The target is a Chryseobacterium protein of the HNH/ENDO VII nuclease superfamily with a conserved AHH motif, possibly a single domain of it.

Target sequence: MAKEFEQAHHLIPIELITNQKVGEFIRKAINGGFEFNGKINAKWLKQFSSKFEHLKDGVHASHPQYTNRVVDFIENTVKTELGKSLSQVSKQEAKEVLEIVSQSLDEIITVNKNMKINDIIF

Starting nanobody, numbered sequentially along the chain: QVQLVESGGGLVQAGGSLRLSCAASGFTSPPVLMYWYRQAPGKEREWVAAINTGNGRIEYADSVKGRFTISRDNAKNTVYLQMNSLKPEDTAVYYCYVHRRGGYWGQGTQVTVSA

This is the structural model for those sequences.
């Protein structure tokens, strides 16, 4: 059923690991045990299976608005959950925040499965 | 216990107006992300409007832009959807969705727009 038509996507995009605003925070979370390439940060999207793209990362590269919203979402989540700035959190806190963020993105994308990724608001 | 209470739905003639309310309670802190969705008979649920009170962002689906207005009561955890110039195509069950450490859905309120 869910075969070669679907592609797994990083909910928190891989290009953010080197992002100037959140890259250090994401690397801290990974050092704290966040599984960046694990199931928690992966989502299979049927929408991409209707248009066969065999370039592995091309879809992620074409979604700059989504990526920018994820940056803001991380910053807001740290403030909402911890009342801190990105630089003030521990490795364990950073891991937990990214788990909340990836789970939230999974749910939000699911409820908006008929929208283009760049159009989804969060 | 978390509770979302929707109200304000009903029957209205095309061109009319309705104001939907979603009162959120039971959260340990006020939710920041609040959304309106709708589901018409035989169709999939679709996003209508969103408000992020943390950064001030408000957005609308193209089909309702200029006719619908999302707002928040400054005294309560209540989000409103003012729906003007209603069309038969706006007929749907309207759902409040709040995201705070997980997603919470209201039970929905029926909006019916007659020709």
């Amino acid at each position: 059923m869910a075969k070669e038509f679907e592609q797994a996507h990083h909910l928190i995009p891989i290009e953010l690991i080197t992002n100037q605003k959140v890259g250090e925070f994401i690397r801290k979370a990974i050092n704290g045990g966040f599984e960046f390439n694990g199931k928690i940060n992966a989502k299979w999207l049927k929408q991409f299976s209707s248009k066969f793209e065999h370039l592995k990362d091309g879809v992620h590269a074409s979604h700059p608005q989504y990526t920018n919203r994820v940056v803001d979402f991380i910053e807001n989540t740290v403030k909402t959950e911890l009342g801190k700035s990105l630089s003030q959190v521990s490795k364990q806190e950073a891991k937990e925040v990214l788990e909340i963020v990836s789970q939230s993105l999974d749910e939000i994308i699911t409820v908006n499965k008929n929208m283009k990724i760049n159009d989804i608001i969060f | 216990q978390v509770q979302l209470v929707e109200s304000g739905g009903g029957l209205v003639q095309a061109g009319g107006s309705l104001r939907l309310s979603c009162a959120a309670s039971g959260f340990t802190s006020p939710p920041v992300l609040m959304y309106w969705y709708r589901q018409a008979p035989g169709k999939e649920r679709e996003w209508v409007a969103a408000i992020n009170t943390g950064n001030g962002r408000i957005e609308y689906a193209d089909s309702v832009k200029g006719r619908f207005t999302i707002s928040r009561d400054n005294a309560k955890n209540t989000v409103y959807l003012q729906m003007n110039s209603l069309k038969p195509e706006d007929t749907a069950v309207y759902y409040c969705y709040v995201h705070r450490r997980g997603g919470y859905w209201g039970q929905g309120t029926q909006v019916t727009v007659s020709a």

Every structure and effect reported here comes from computational prediction rather than measurement.

The first mutant, H99F in the nanobody's CDR3, has lower predicted affinity than the starting template. H99 hydrogen-bonds to target S104 and E107 and packs against S104 and I108. Phenylalanine reaches target F73 and still rests on S104, but its ring cannot form either bond, which probably accounts for the decline.

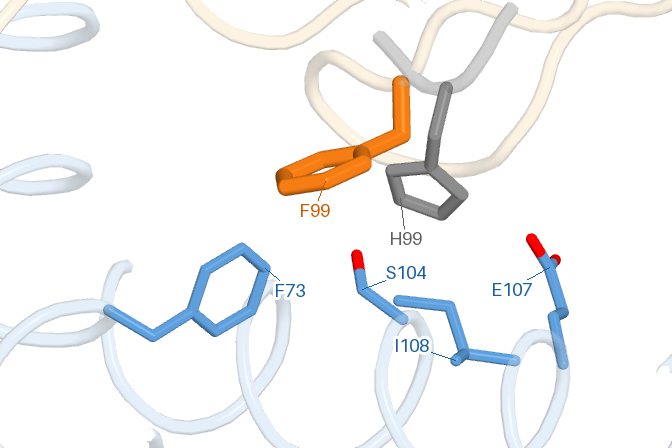
H99F is shown with target F73, S104, E107 and I108, with the old side chain gray, the new one orange and target residues blue. Throughout, dashed lines are the polar contacts of just the one model drawn; the text follows the consensus of the predictions, so the two can differ.

N55S, in CDR2, probably makes no difference to binding. The asparagine has no stable target contact, and serine only grazes target N76. Nanobody R57 gains a salt bridge to target D72 without evident benefit, and the template is unchanged.

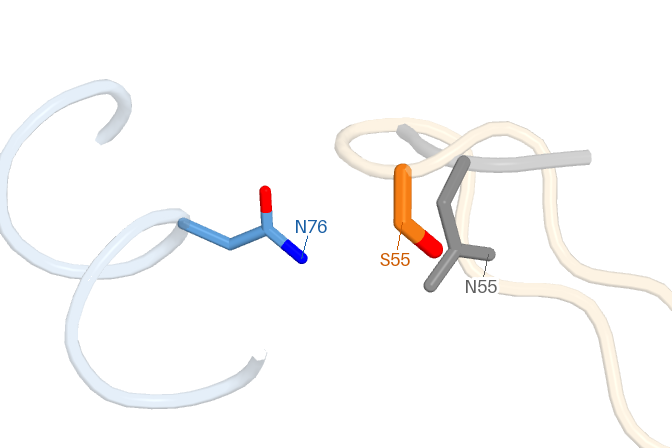
N55S is shown with target N76.

If G102R is introduced in CDR3, binding is predicted to improve, and this mutant becomes the template. Both residues make only marginal contact with target E107, and nanobody H99 loses its hydrogen bond to that glutamate. A positive charge near E107 may help, but the contacts do not explain the gain.

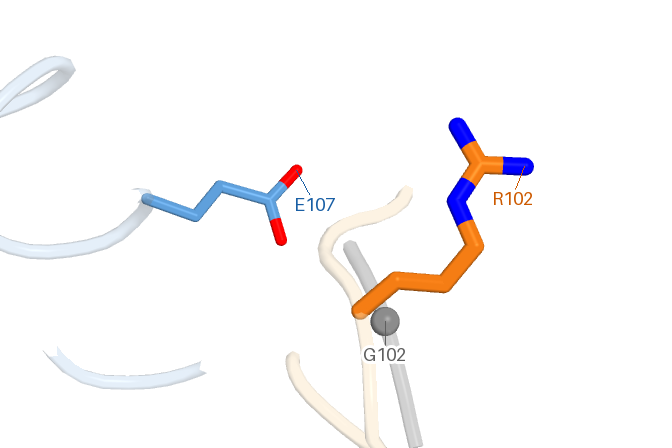
G102R is shown with target E107.

The neighboring mutation R101M is computed to be unfavorable. Methionine preserves the arginine's packing on target E81 and I100 but cannot form its salt bridge to E81, and nanobody H99 stops packing on target E107 and I108. Chain length without charge appears insufficient here.

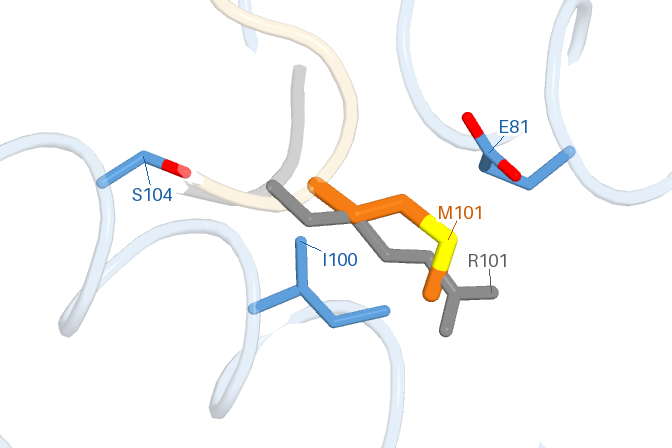
R101M is shown with target E81, I100 and S104.

Should Y97V be made in CDR3, predicted recognition of the target deteriorates sharply. In the template, Y97 lies against target V111, with which the short valine keeps no steady contact. Hydrogen bonds from nanobody E44 to target N114 and from nanobody H99 to target S104 also vanish, suggesting that the tyrosine supports the surrounding interface.

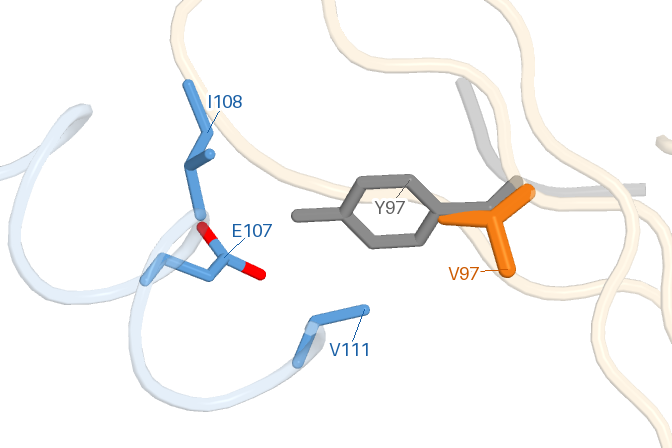
Y97V is shown with target E107, I108 and V111.

With Y35F in CDR1, modelled affinity falls far below that of the template. Y35 hydrogen-bonds to the backbone of target I121, and phenylalanine lacks only the hydroxyl that makes this bond. The mutant cannot be placed reliably on the target, so its contacts are unknown, but the hydroxyl is plausibly an anchor.

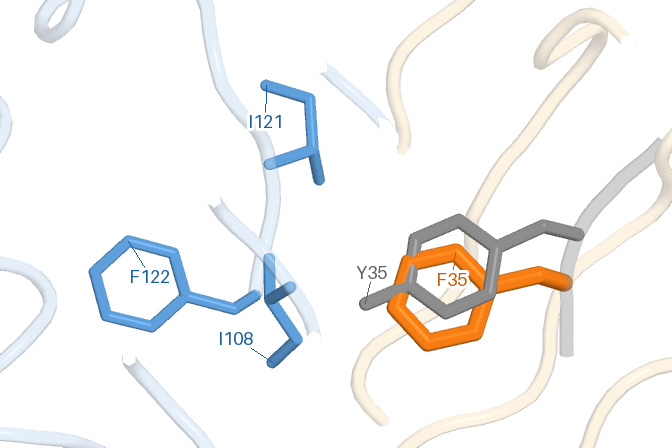
Y35F is shown with target I108, I121 and F122.

Y97L probably impairs binding. Leucine merely brushes target V111, on which tyrosine packs, and packing is also lost between nanobody Y37 and target N112 and between nanobody H99 and target E107. The penalty is smaller than with valine, but hydrophobicity alone does not seem to replace the ring.

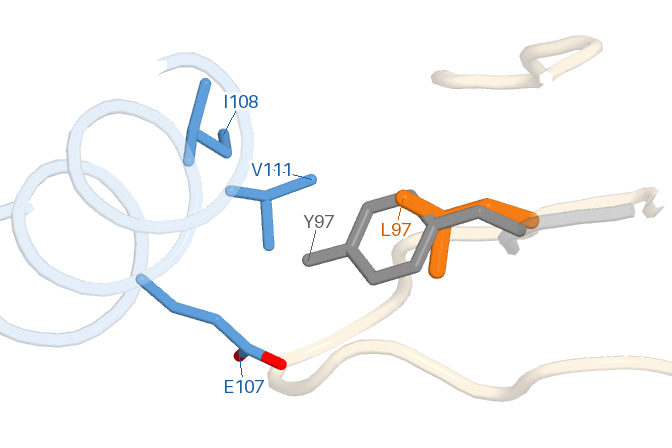
Y97L is shown with target E107, I108 and V111.

If Y97H is introduced instead, predicted binding is essentially unchanged, and the template keeps its tyrosine. Histidine touches target V111 only lightly, as leucine does, so that contact cannot explain their different outcomes. A flat aromatic ring may be what matters, perhaps by holding neighboring side chains in place.

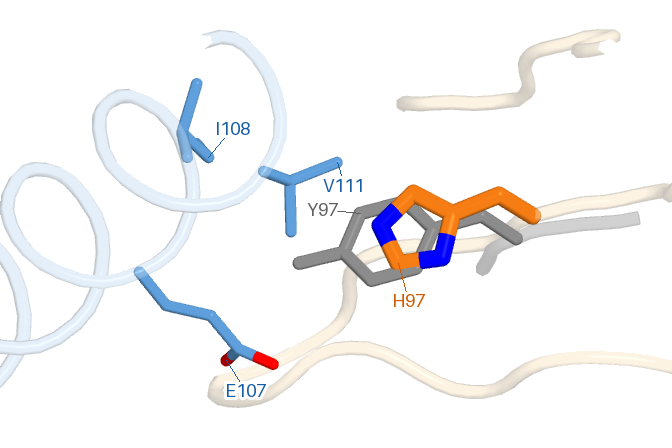
Y97H is shown with target E107, I108 and V111.

H99W in CDR3 is predicted to be strongly unfavorable. Tryptophan retains the histidine's hydrogen bond to target S104 and its packing on S104 and E107, but exchanges contact with I108 for Q103. Phenylalanine also loses I108, which suggests that larger rings sit poorly against this target helix even when a hydrogen bond survives.

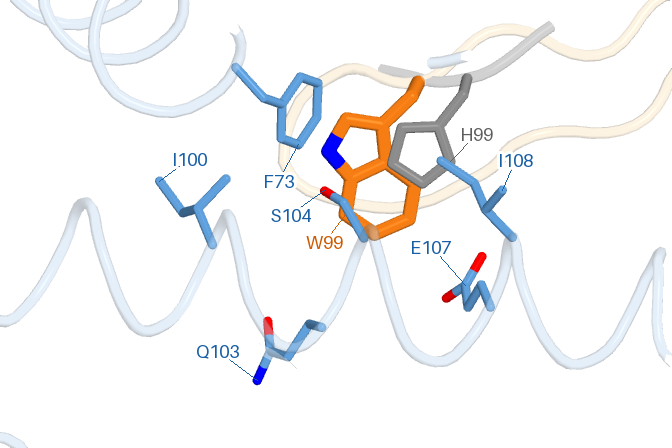
H99W is shown with target F73, I100, Q103, S104, E107 and I108.

Should L33M be made in CDR1, recognition is expected to weaken. Leucine packs against both F73 and F122 of the target, whereas methionine keeps only F122. The branched side chain probably fits this hydrophobic patch better than a flexible, linear one.

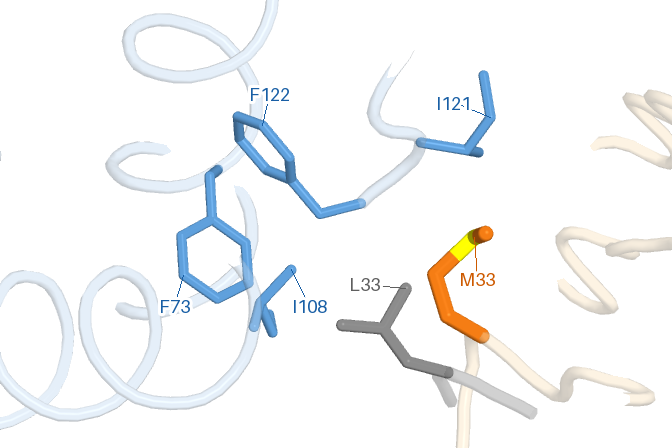
L33M is shown with target F73, I108, I121 and F122.

Computed affinity is greatly diminished by Y97I in CDR3. The tyrosine's packing on target V111 dwindles to a slight touch, and nanobody H99 loses its hydrogen bond to target S104, although nanobody Y37 gains one to the V111 backbone. Isoleucine and valine both branch at the β-carbon and both cost the H99 bond, so this shape may be especially disruptive.

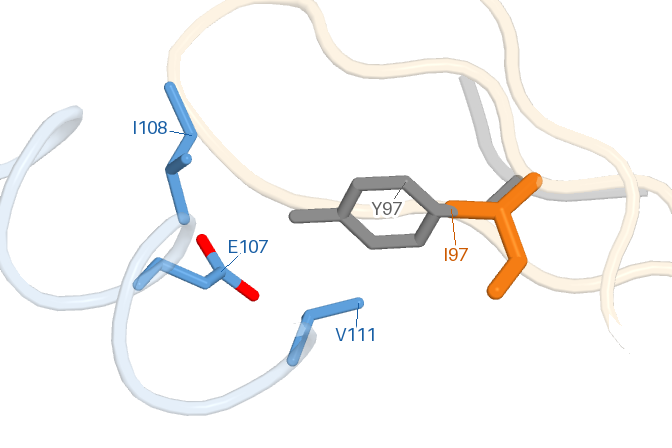
Y97I is shown with target E107, I108 and V111.

S29L in CDR1 is a probable improvement in binding and is carried into the template. Serine makes no lasting target contact, and leucine only just reaches target E81. Elsewhere, nanobody L33 gains packing on target I108 and nanobody R100 gains a hydrogen bond to the backbone of target T80, while nanobody Y37 loses packing on target N112. The benefit may therefore be indirect, arising from how the loops settle.

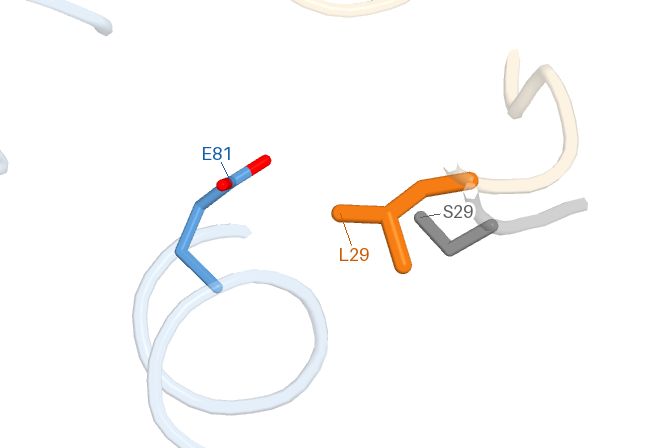
S29L is shown with target E81.

If R100Q is introduced in CDR3, the prediction is for weaker binding. Arginine supplies both the bond to the target T80 backbone and a salt bridge to E81, whereas the shorter, neutral glutamine holds no stable contact. New packing of nanobody L29 on target T80 apparently does not compensate.

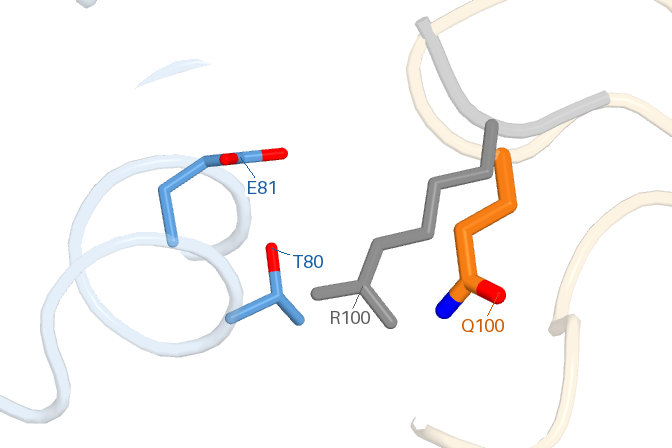
R100Q is shown with target T80 and E81.

Y35E in CDR1 is computed to be highly unfavorable. As with phenylalanine, the model finds no dependable binding arrangement, so new contacts cannot be assigned. Glutamate cannot normally donate a hydrogen bond as tyrosine can to the target I121 backbone, and it would bring charge to a largely hydrophobic surface. Both substitutions point to a need for the hydroxyl.

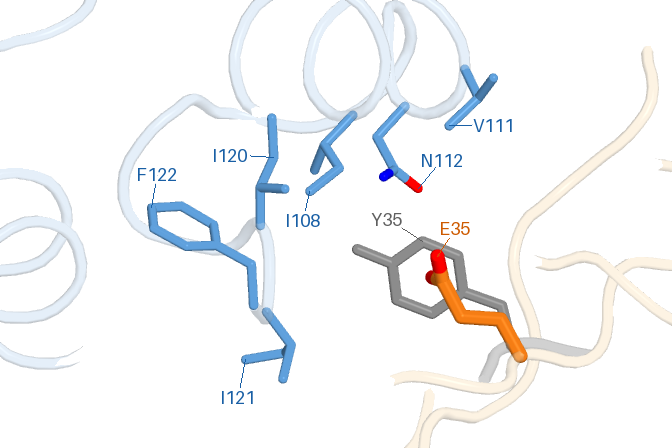
Y35E, laid onto the template's pose, is shown with target I108, V111, N112, I120, I121 and F122.

Should G54V be made in CDR2, recognition is predicted to improve, and the template adopts the mutation. Glycine scarcely contacts target N76, while valine packs against both N76 and T80, one helical turn apart. This added surface seems to outweigh the loss of packing between nanobody R57 and target I121 and between nanobody H99 and target E107.

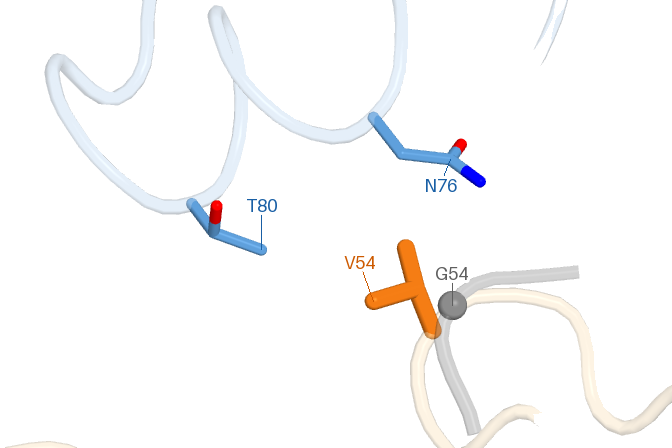
G54V is shown with target N76 and T80.

On this new template, R100Q in CDR3 again lowers predicted affinity. Glutamine only skims target T80 and E81, in place of the arginine's hydrogen bond and salt bridge. The backbone of nanobody R101 gains a hydrogen bond to target S104, but nanobody V54 loses its packing on T80. The same result on two templates supports a need for arginine's reach and charge.

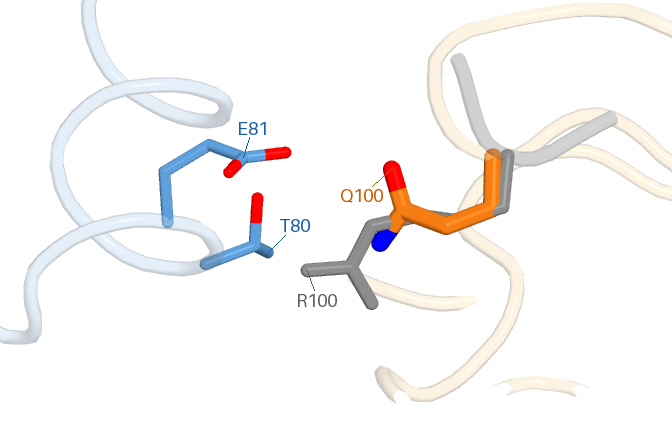
R100Q on the V54 template is shown with target T80 and E81.

L33Y in CDR1 probably impairs binding severely. Tyrosine keeps the leucine's contact with target F122 but trades I108 for I121. Nanobody Y35 gains packing on target I121, as does nanobody Y37 on target V111 and N112, yet nanobody V54 loses target T80. The bulky ring may shift the interface, and the results for methionine and tyrosine together suggest that leucine's particular shape matters.

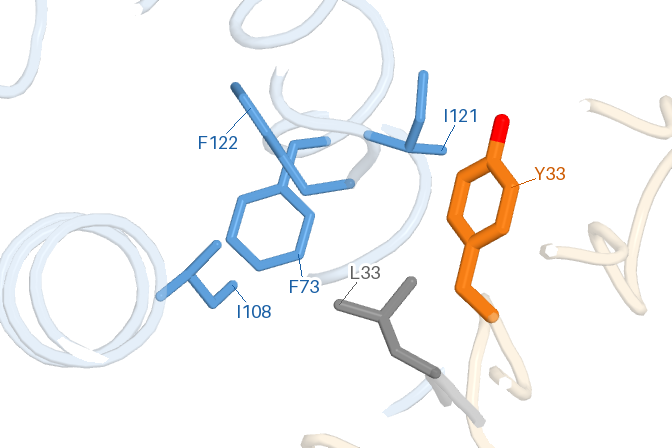
L33Y is shown with target F73, I108, I121 and F122.

The best design combines S29L, G54V and G102R. It is predicted to bind far better than the starting nanobody, with a confidently modelled interface.

Final sequence: QVQLVESGGGLVQAGGSLRLSCAASGFTLPPVLMYWYRQAPGKEREWVAAINTVNGRIEYADSVKGRFTISRDNAKNTVYLQMNSLKPEDTAVYYCYVHRRRGYWGQGTQVTVSA

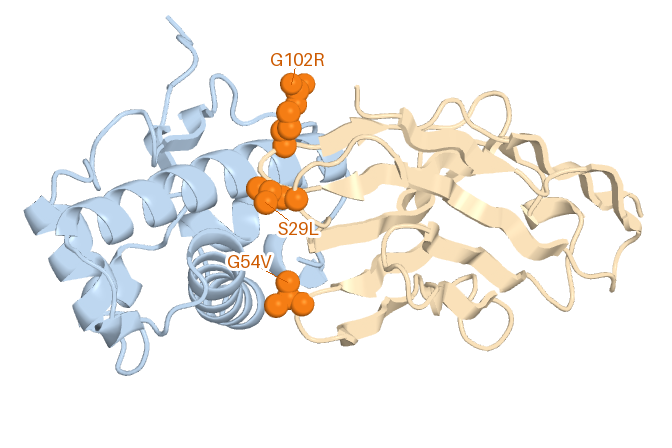
The final complex is shown with the target pale blue, the nanobody pale orange and the side chains that differ from the start as orange spheres.

The predictions favor a binder that covers the target's hydrophobic surface while keeping a few precise polar contacts. Nanobody position 35 calls for tyrosine, bonded to the target I121 backbone, and position 33 for leucine against target I108 and F122. Histidine suits position 99, facing target S104 and I108, and an aromatic ring, tyrosine or histidine, suits position 97 near target V111. Arginines at nanobody positions 100 and 101 pair with target E81. Valine at position 54 adds packing on target N76 and T80, while leucine at 29 and arginine at 102 are favored for less clear reasons. Framework contacts from nanobody Y37, E44, W47 and W105 to the target stretch from V111 to I121 persist but remain untested.

The models disfavor losing the hydroxyl at nanobody position 35, neutralizing 100 or 101, enlarging the ring at 99, placing methionine or tyrosine at 33, and putting aliphatic side chains, especially β-branched ones, at 97.